# Substitutions in a minibinder against a Helicobacter DUF7768 protein

The target is a DUF7768 domain-containing protein from Helicobacter.

Target sequence: MKTKLVYIASPYTAVFDALGARSDIKAYDKAYSIAKTLSERGVRKVRERNGGKDFFYIPLSPVNIFTQIYGSNPYINREEVMQSCLGVLKNCDEVFVLKSDWTQSSLGIKEEVAFATSLGIPVLWE

Starting binder sequence: MKFSDEEIERVLAMTDEELRRAIETNPREAWLVALVYQAALDAGGRPDRSKVREFVRRVERAKAQ

Backbone model:
């Protein structure tokens, strides 16, 4: 059975911006929890595909990198974090875009989708 | 791209500042950090070393196919 790596595109900065989390420490904890929960939901959605016959899907969610490594200082890491995410994405076979209240307004997801498209990597929208 | 057990152990031992530097300056290490942290998420945040190594090897095999 062949294996596919699936990049999880889920909102991060867009959740923080919507909650005003960059300037409010209580809103930060809430935004972090939401972004993590959305990322985990994306992982579960991709794993649910593993009942099929053709592929075994391995989800990769770079939002965990952001929430564990860069969570308290989004200004220092913005371009470097995006380049790291795109580096992960280019190693993947598919992109899965998680549906959420912030997905369509996320500039990061727009950049990820554009990059995937430029490489011919399929983008599947939830 | 293949990673030694020593590279995996080094990532597991890194501080947040060391991780940030690795990601910002080293694409090879950035990829390994993503794999290690995904393995931690899959295990509920506390993977043992052998499970992280197993996950990295699984991804390596997938890329070689």
């Amino acid at each position: 059975m062949k294996t596919k790596l699936v990049y999880i595109a889920s909102p991060y900065t867009a959740v923080f911006d919507a909650l005003g989390a960059r300037s409010d420490i209580k809103a930060y904890d809430k935004a972090y929890s939401i972004a993590k929960t959305l990322s985990e939901r994306g992982v579960r959605k991709v794993r649910e595909r593993n009942g099929g016959k053709d592929f075994f899907y391995i989800p990769l969610s770079p939002v965990n990198i952001f929430t564990q490594i860069y969570g308290s200082n989004p200004y220092i890491n913005r371009e470097e974090v995006m380049q790291s995410c795109l580096g992960v994405l280019k190693n993947c076979d598919e992109v899965f875009v998680l549906k959420s209240d912030w997905t369509q307004s996320s500039l990061g997801i727009k950049e990820e989708v554009a990059f995937a498209t430029s490489l011919g990597i399929p983008v599947l929208w939830e | 791209m293949k990673f030694s057990d020593e590279e995996i152990e080094r990532v597991l031992a890194m501080t947040d500042e060391e991780l940030r530097r690795a990601i910002e300056t080293n694409p090879r290490e950035a990829w390994l950090v993503a794999l290690v942290y995904q393995a931690a998420l899959d295990a509920g945040g506390r993977p043992d070393r052998s499970k992280v190594r197993e996950f990295v090897r699984r991804v390596e095999r997938a890329k070689a196919q």

All structures and binding outcomes here are predicted, and none has been measured.

(1) W31→F/L41→P, both in binder helix 3, ranks worse than the starting design. F31 keeps the tryptophan's contacts with target L5, V88 and N91 but misses L60, and P41 loses target N64. Binder Q38 also loses its hydrogen bond to the target S61 backbone, and binder D42 its salt bridge to R47. Proline lacks a backbone NH and may disturb this stretch of helix.

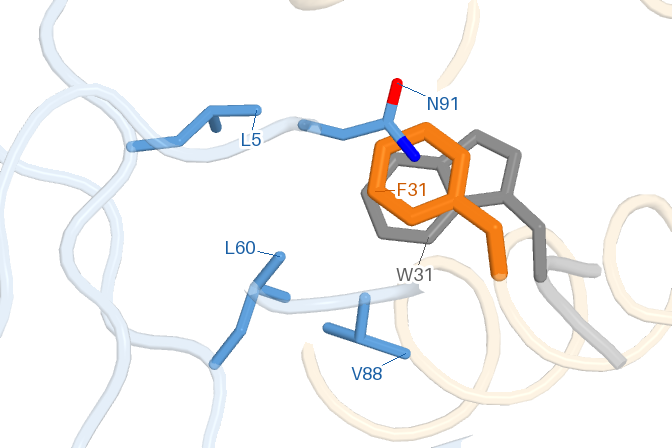
W31→F near target L5, L60, V88 and N91, with the old side chain in gray, the new one in orange and target residues in blue. In every panel, a dashed line is a polar contact in that particular model; only those that persist from model to model count as bonds in the text.

(2) R20→Q/I23→A, in helix 2, gives a large predicted loss. Q20 still engages target Y70 and adds contacts with I69. A23 makes a backbone hydrogen bond to target S84 but gives up isoleucine's packing against I69 and Y70, and binder L19 also leaves I69. Uncovering this hydrophobic patch is the likelier cost.

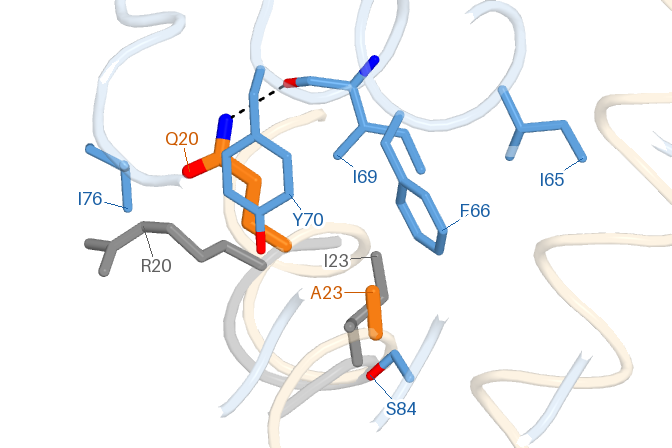
R20→Q and I23→A beside target F66, I69, Y70 and S84.

(3) V33→A/Q65→Y scores far below the starting design, and the model cannot place the binder with confidence. V33, in helix 3, only grazed target I69, as the terminal Q65 did target K2. Such marginal contacts do not explain the result.

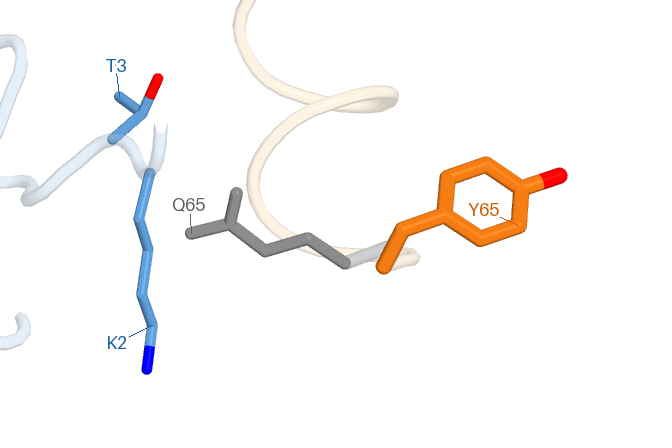
Q65→Y near target K2 and T3.

(4) E24→Y/A62→L comes out behind in the prediction. In helix 2, Y24 lies against target Y70 and E80 but lacks glutamate's hydrogen bond to Y70. In helix 4, L62 touches target T3 just as alanine did. The added bulk finds no new partner, and the missing bond may account for the drop.

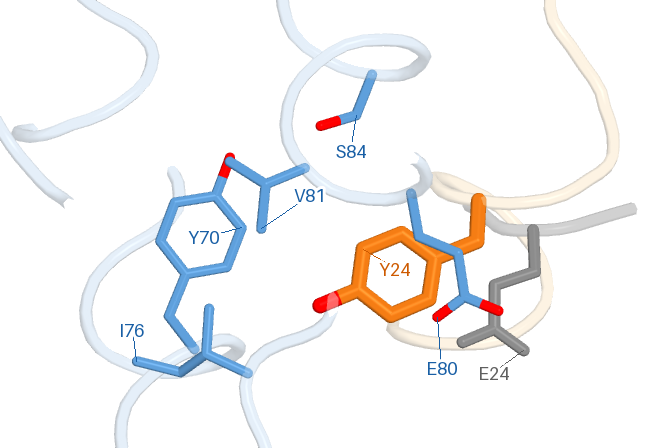
E24→Y among target Y70, E80, V81 and S84.

(5) W31→H/Y37→H, in helix 3, is much less likely to bind, by the model, and its placement is uncertain. W31 covered target L5, L60, V88 and N91, while Y37 rested against Q68 and I69. Smaller, more polar histidines probably suit these largely hydrophobic surfaces poorly, though their effects cannot be separated.

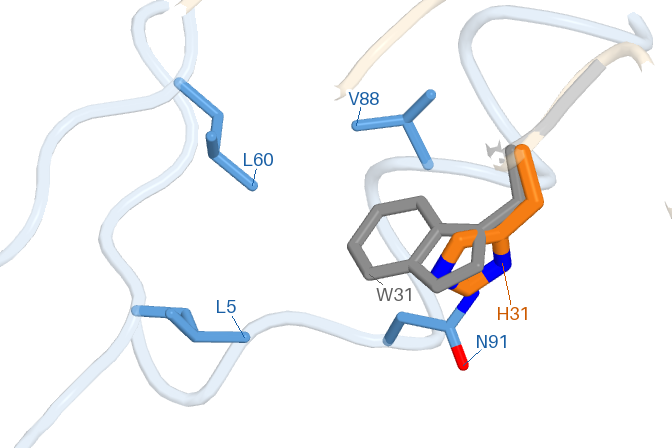
W31→H near target L5, L60, V88 and N91, with the variant laid onto the earlier design's pose.

(6) A34→V/Y37→R, in helix 3, ranks better and becomes the working design. A34 scarcely reached target I65 and V88, whereas V34 meets L60, I65, F66 and V88, apparently filling a hydrophobic hollow. R37 lies along target I65 and I69 instead of Q68 and I69, presumably using its aliphatic stem. The pair gains even though binder L41 loses contact with target N64.

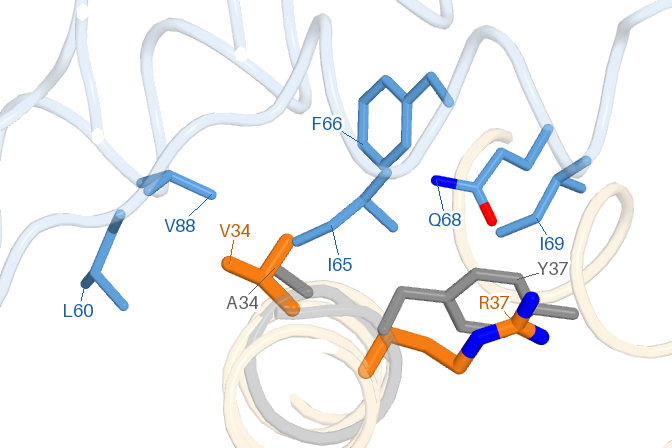
A34→V and Y37→R among target L60, I65, F66, Q68, I69 and V88.

(7) R20→F/L35→F ranks far worse than the working design, with no reliable arrangement of the complex. In helix 2, R20 had hydrogen bonds to target I69 and Y70, and in helix 3, L35 sat against target L60. Phenylalanine has no side-chain donor to offer at 20 and may be too bulky at 35.

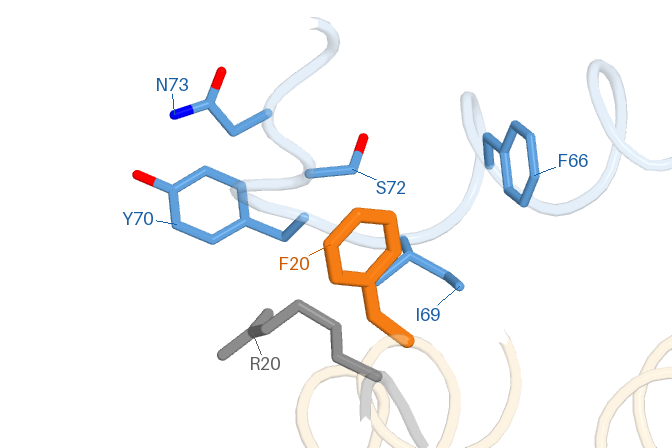
R20→F near target F66, I69, Y70 and N73.

(8) V34→I/L35→A, in helix 3, produces a large predicted loss. I34 touches target L60 and P62 but loses I65, F66 and V88, and A35 nearly loses hold of L60. Binder I23 leaves target I69 and Y70, while binder D16, A30 and L41 pick up contacts. This suggests that the binder shifts, perhaps because isoleucine overfills the hollow or alanine leaves a gap.

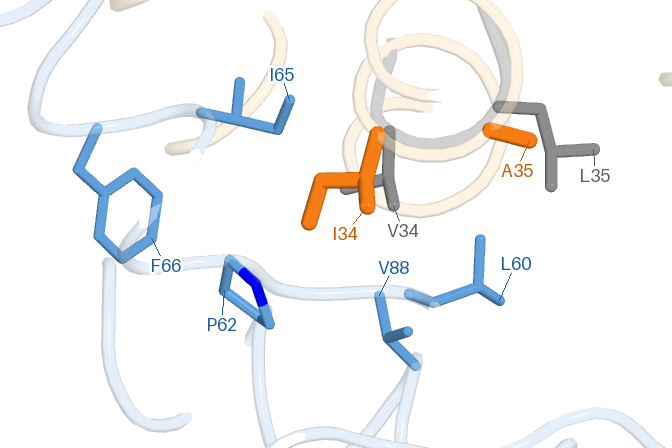
V34→I and L35→A beside target L60, P62, I65, F66 and V88.

(9) T15→S/W31→F scores above the working design and replaces it. Loop residue 15 makes no lasting contact in either form. F31 retains target V88 and N91 while releasing L5 and L60, binder V34 trades target I65 for P62, and binder K63 loses its hydrogen bond to the N91 backbone. The contacts do not clearly explain the gain. They do show that F31 can be accommodated, which points to proline as the problem in variant 1, although the background differs.

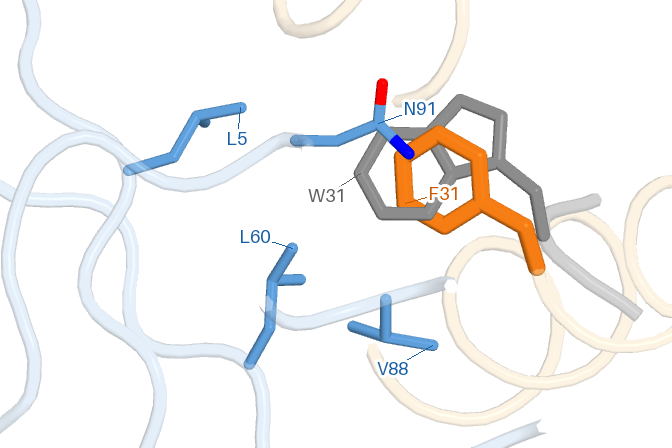
W31→F beside target L5, L60, V88 and N91.

(10) F31→W/V59→K falls far behind in the prediction, and the binder's position is unresolved. F31 contacted target V88 and N91, and V59, in helix 4, contacted L5 on a target strand. Because earlier designs accommodated W31, the likelier cause of so large a drop is a charged lysine placed against that leucine.

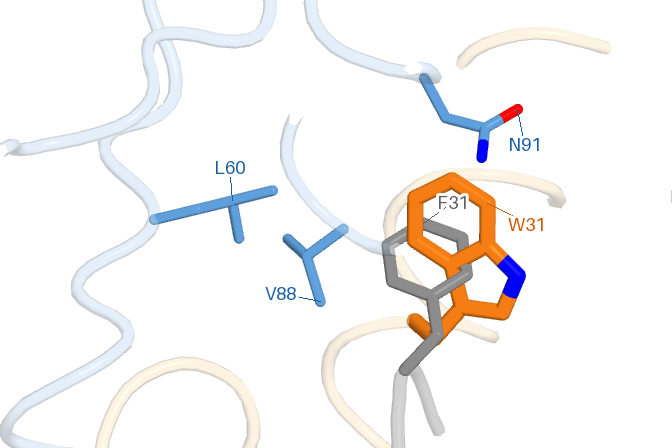
F31→W near target L60, V88 and N91.

(11) Q38→M/D42→L, in helix 3, brings a predicted gain and is carried forward. Q38 had only a loose fit in the working design, whereas M38 settles against target P59, L60, S61 and I65. L42 gives up the salt bridge to target R47 but lies against R47 and P59, with a backbone hydrogen bond to R47. Binder L41 also reaches target V43. Nonpolar packing appears to serve this region better than the polar pair did.

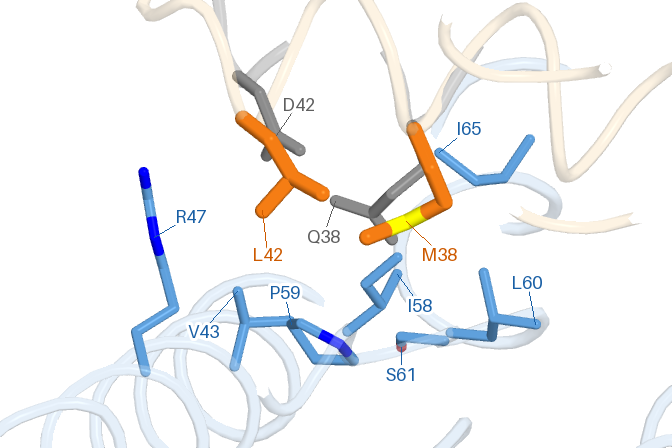
Q38→M and D42→L among target V43, R47, P59, L60, S61 and I65.

(12) E24→L/L42→Q ranks far below the new working design. Leucine cannot make E24's hydrogen bonds to target Y70 and N77, and it keeps only the E80 contact. Q42 loses target P59 and merely brushes R47, and binder I23 loses Y70. The pair plausibly mismatches both sites, putting a nonpolar group among polar partners and a polar group where leucine fitted.

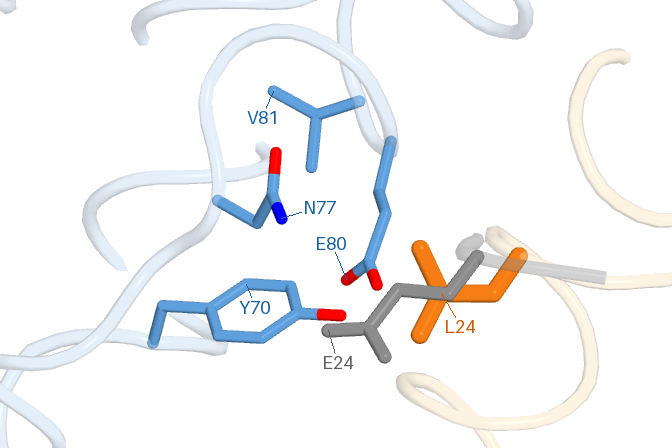
E24→L near target Y70, N77, E80 and V81.

(13) R58→N/A62→F, in helix 4, is less likely to bind, by the model. The short N58 no longer reaches target strand residues F56 and I58, and F62 keeps T3 but loses L5. A new salt bridge from binder K63 to target D93 and a contact between binder V34 and target L60 apparently do not compensate.

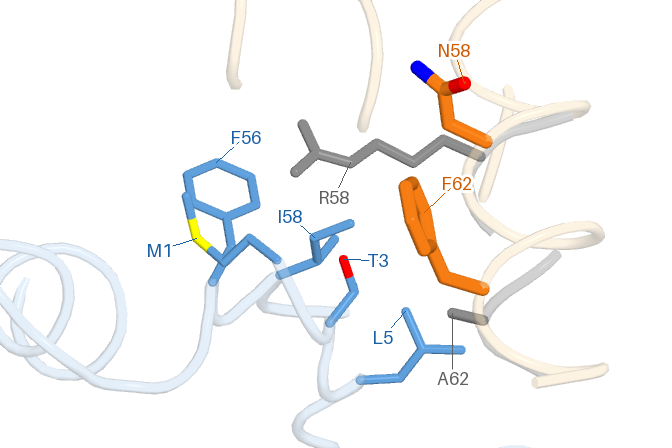
R58→N and A62→F beside target T3, L5, F56 and I58.

(14) P27→H/V33→Y, in helix 3, scores below the working design. Both original residues hardly touched the target, whereas H27 meets Q83 and S84, and Y33 meets I65, F66 and I69. However, binder V34 loses target V88, and binder R37 leaves I69 while gaining a hydrogen bond to Q68. The larger side chains may displace contacts worth more than their own.

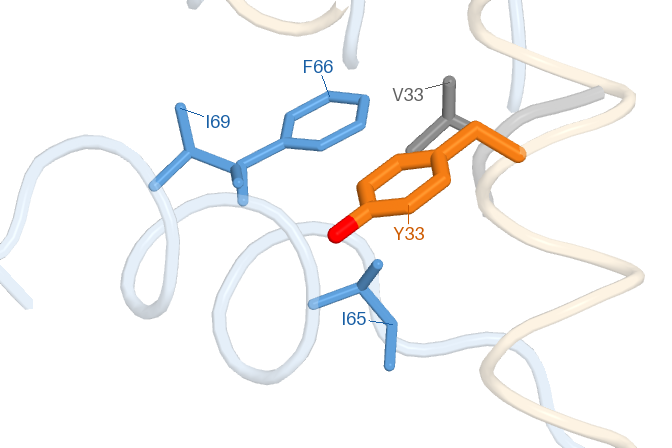
V33→Y beside target I65, F66 and I69.

(15) I23→Q/P27→A ranks much worse, and the model finds no dependable docking position. I23 lay against target F66, I69 and Y70, while P27 only skimmed S84. A polar amide on that hydrophobic patch is the likelier cause, in line with variant 2, though removing proline could also alter the start of helix 3.

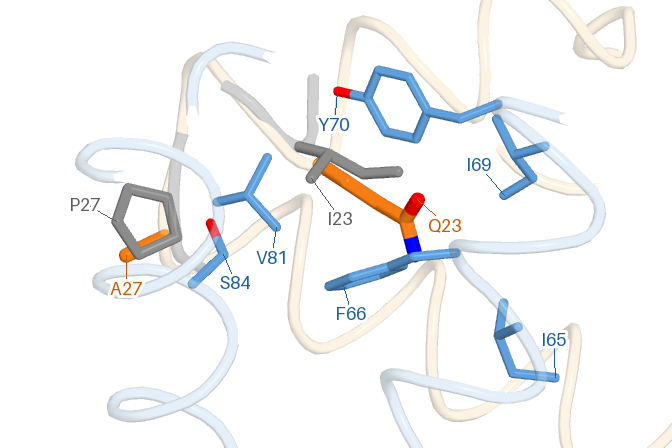
I23→Q and P27→A near target F66, I69, Y70 and S84, with the variant laid onto the earlier design's pose.

(16) R20→A/E24→Q, in helix 2, is a predicted loss. A20 still touches target Y70 but lacks the hydrogen bonds made by R20. Q24 bonds to the target N77 backbone but loses the bond to Y70 and the contact with E80. The thinner polar network around Y70 probably contributes.

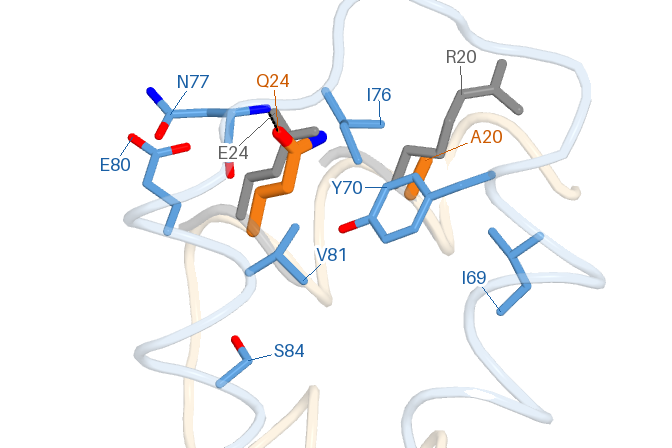
R20→A and E24→Q near target I69, Y70, N77 and E80.

(17) D16→S/R58→K ranks about level with the working design, which is retained. In helix 2, residue 16 stays at the fringe of target I69. In helix 4, K58 preserves arginine's contacts with target F56 and I58. Together with variant 13, this suggests that position 58 needs a long side chain, but not specifically arginine.

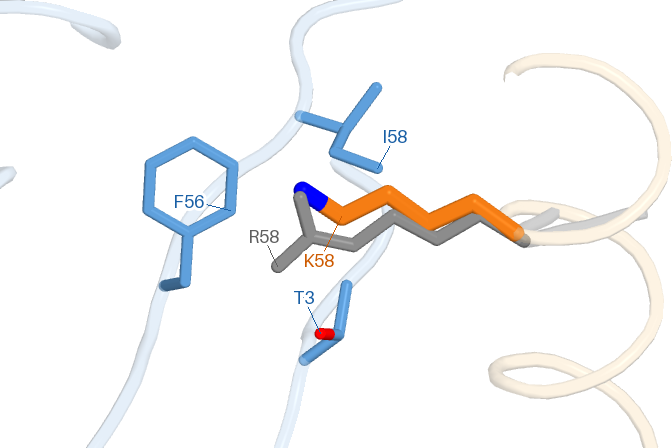
R58→K beside target T3, F56 and I58.

(18) I23→V/F55→W comes out far behind in the prediction. V23 keeps target F66 and the backbone bond to S84 but falls short of I69 and Y70. Binder R20 loses its bond to Y70, R37 loses I69, and M38 loses P59. In helix 4, W55 touches target I58 as phenylalanine did, so shortening residue 23 is the more evident cost, although tryptophan's bulk may contribute.

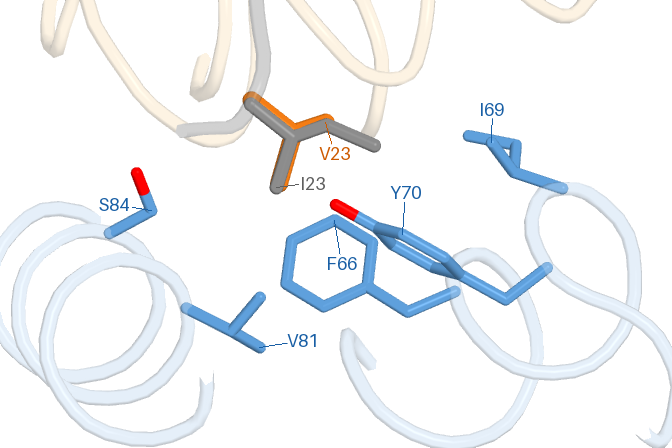
I23→V among target F66, I69, Y70, V81 and S84.

(19) F31→H/R37→E, in helix 3, shows a large predicted loss and leaves the binding geometry uncertain. F31 lay against target V88 and N91, and R37 along I65 and I69. Histidine is more polar than phenylalanine, and glutamate brings a negative charge on a shorter stem, so either could fit poorly. Variant 5 also carried H31, likewise alongside a substitution at 37.

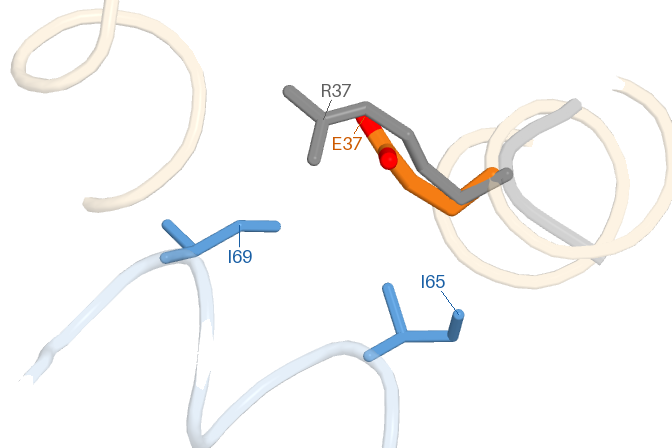
R37→E near target I65 and I69, with the variant laid onto the earlier design's pose.

The best design overall is variant 11, which carries T15→S/W31→F/A34→V/Y37→R/Q38→M/D42→L. It ranks far better than the starting design, and its interface is predicted with confidence.

Final binder sequence: MKFSDEEIERVLAMSDEELRRAIETNPREAFLVVLVRMAALLAGGRPDRSKVREFVRRVERAKAQ

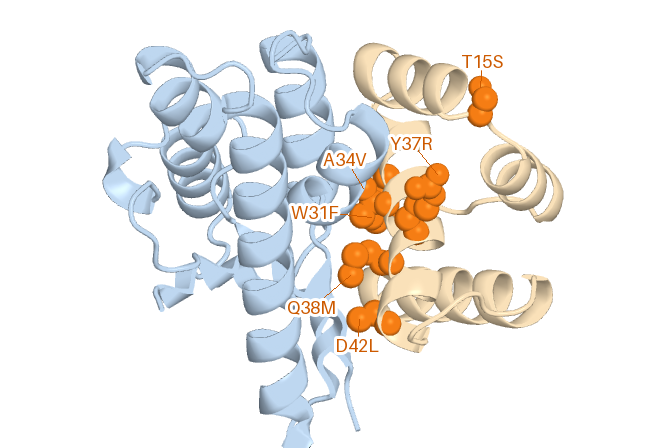
The final complex, with the target in pale blue, the binder in pale orange and side chains that differ from the start as orange spheres.

The predictions favor a mostly hydrophobic interface with closely matched side-chain sizes, although paired substitutions make each positional preference an inference. In binder helix 2, they favor isoleucine at 23 against target F66, I69 and Y70, with L19 alongside. R20 and E24 supply the surrounding hydrogen bonds to target I69, Y70 and N77.

In helix 3, they favor a nonpolar aromatic at 31 over target V88 and N91, valine at 34 against P62, F66 and V88, and leucine at 35 against L60. Arginine suits 37, along target I65 and I69. Methionine at 38 and leucine at 42 cover the surface from target R47 to P59 and L60, with L41 against V43.

In helix 4, they favor F55 and a long arginine or lysine at 58 against target I58, with the latter position also reaching F56. Small nonpolar residues at 59 and 62 suit target L5 and T3, and K63 bonds to N91.

The predictions argue against shortening residue 23 or making it polar, and against removing hydrogen bonds at 20 and 24. They also disfavor histidine at 31, glutamate at 37, proline at 41, lysine at 59, and extra bulk that displaces existing contacts.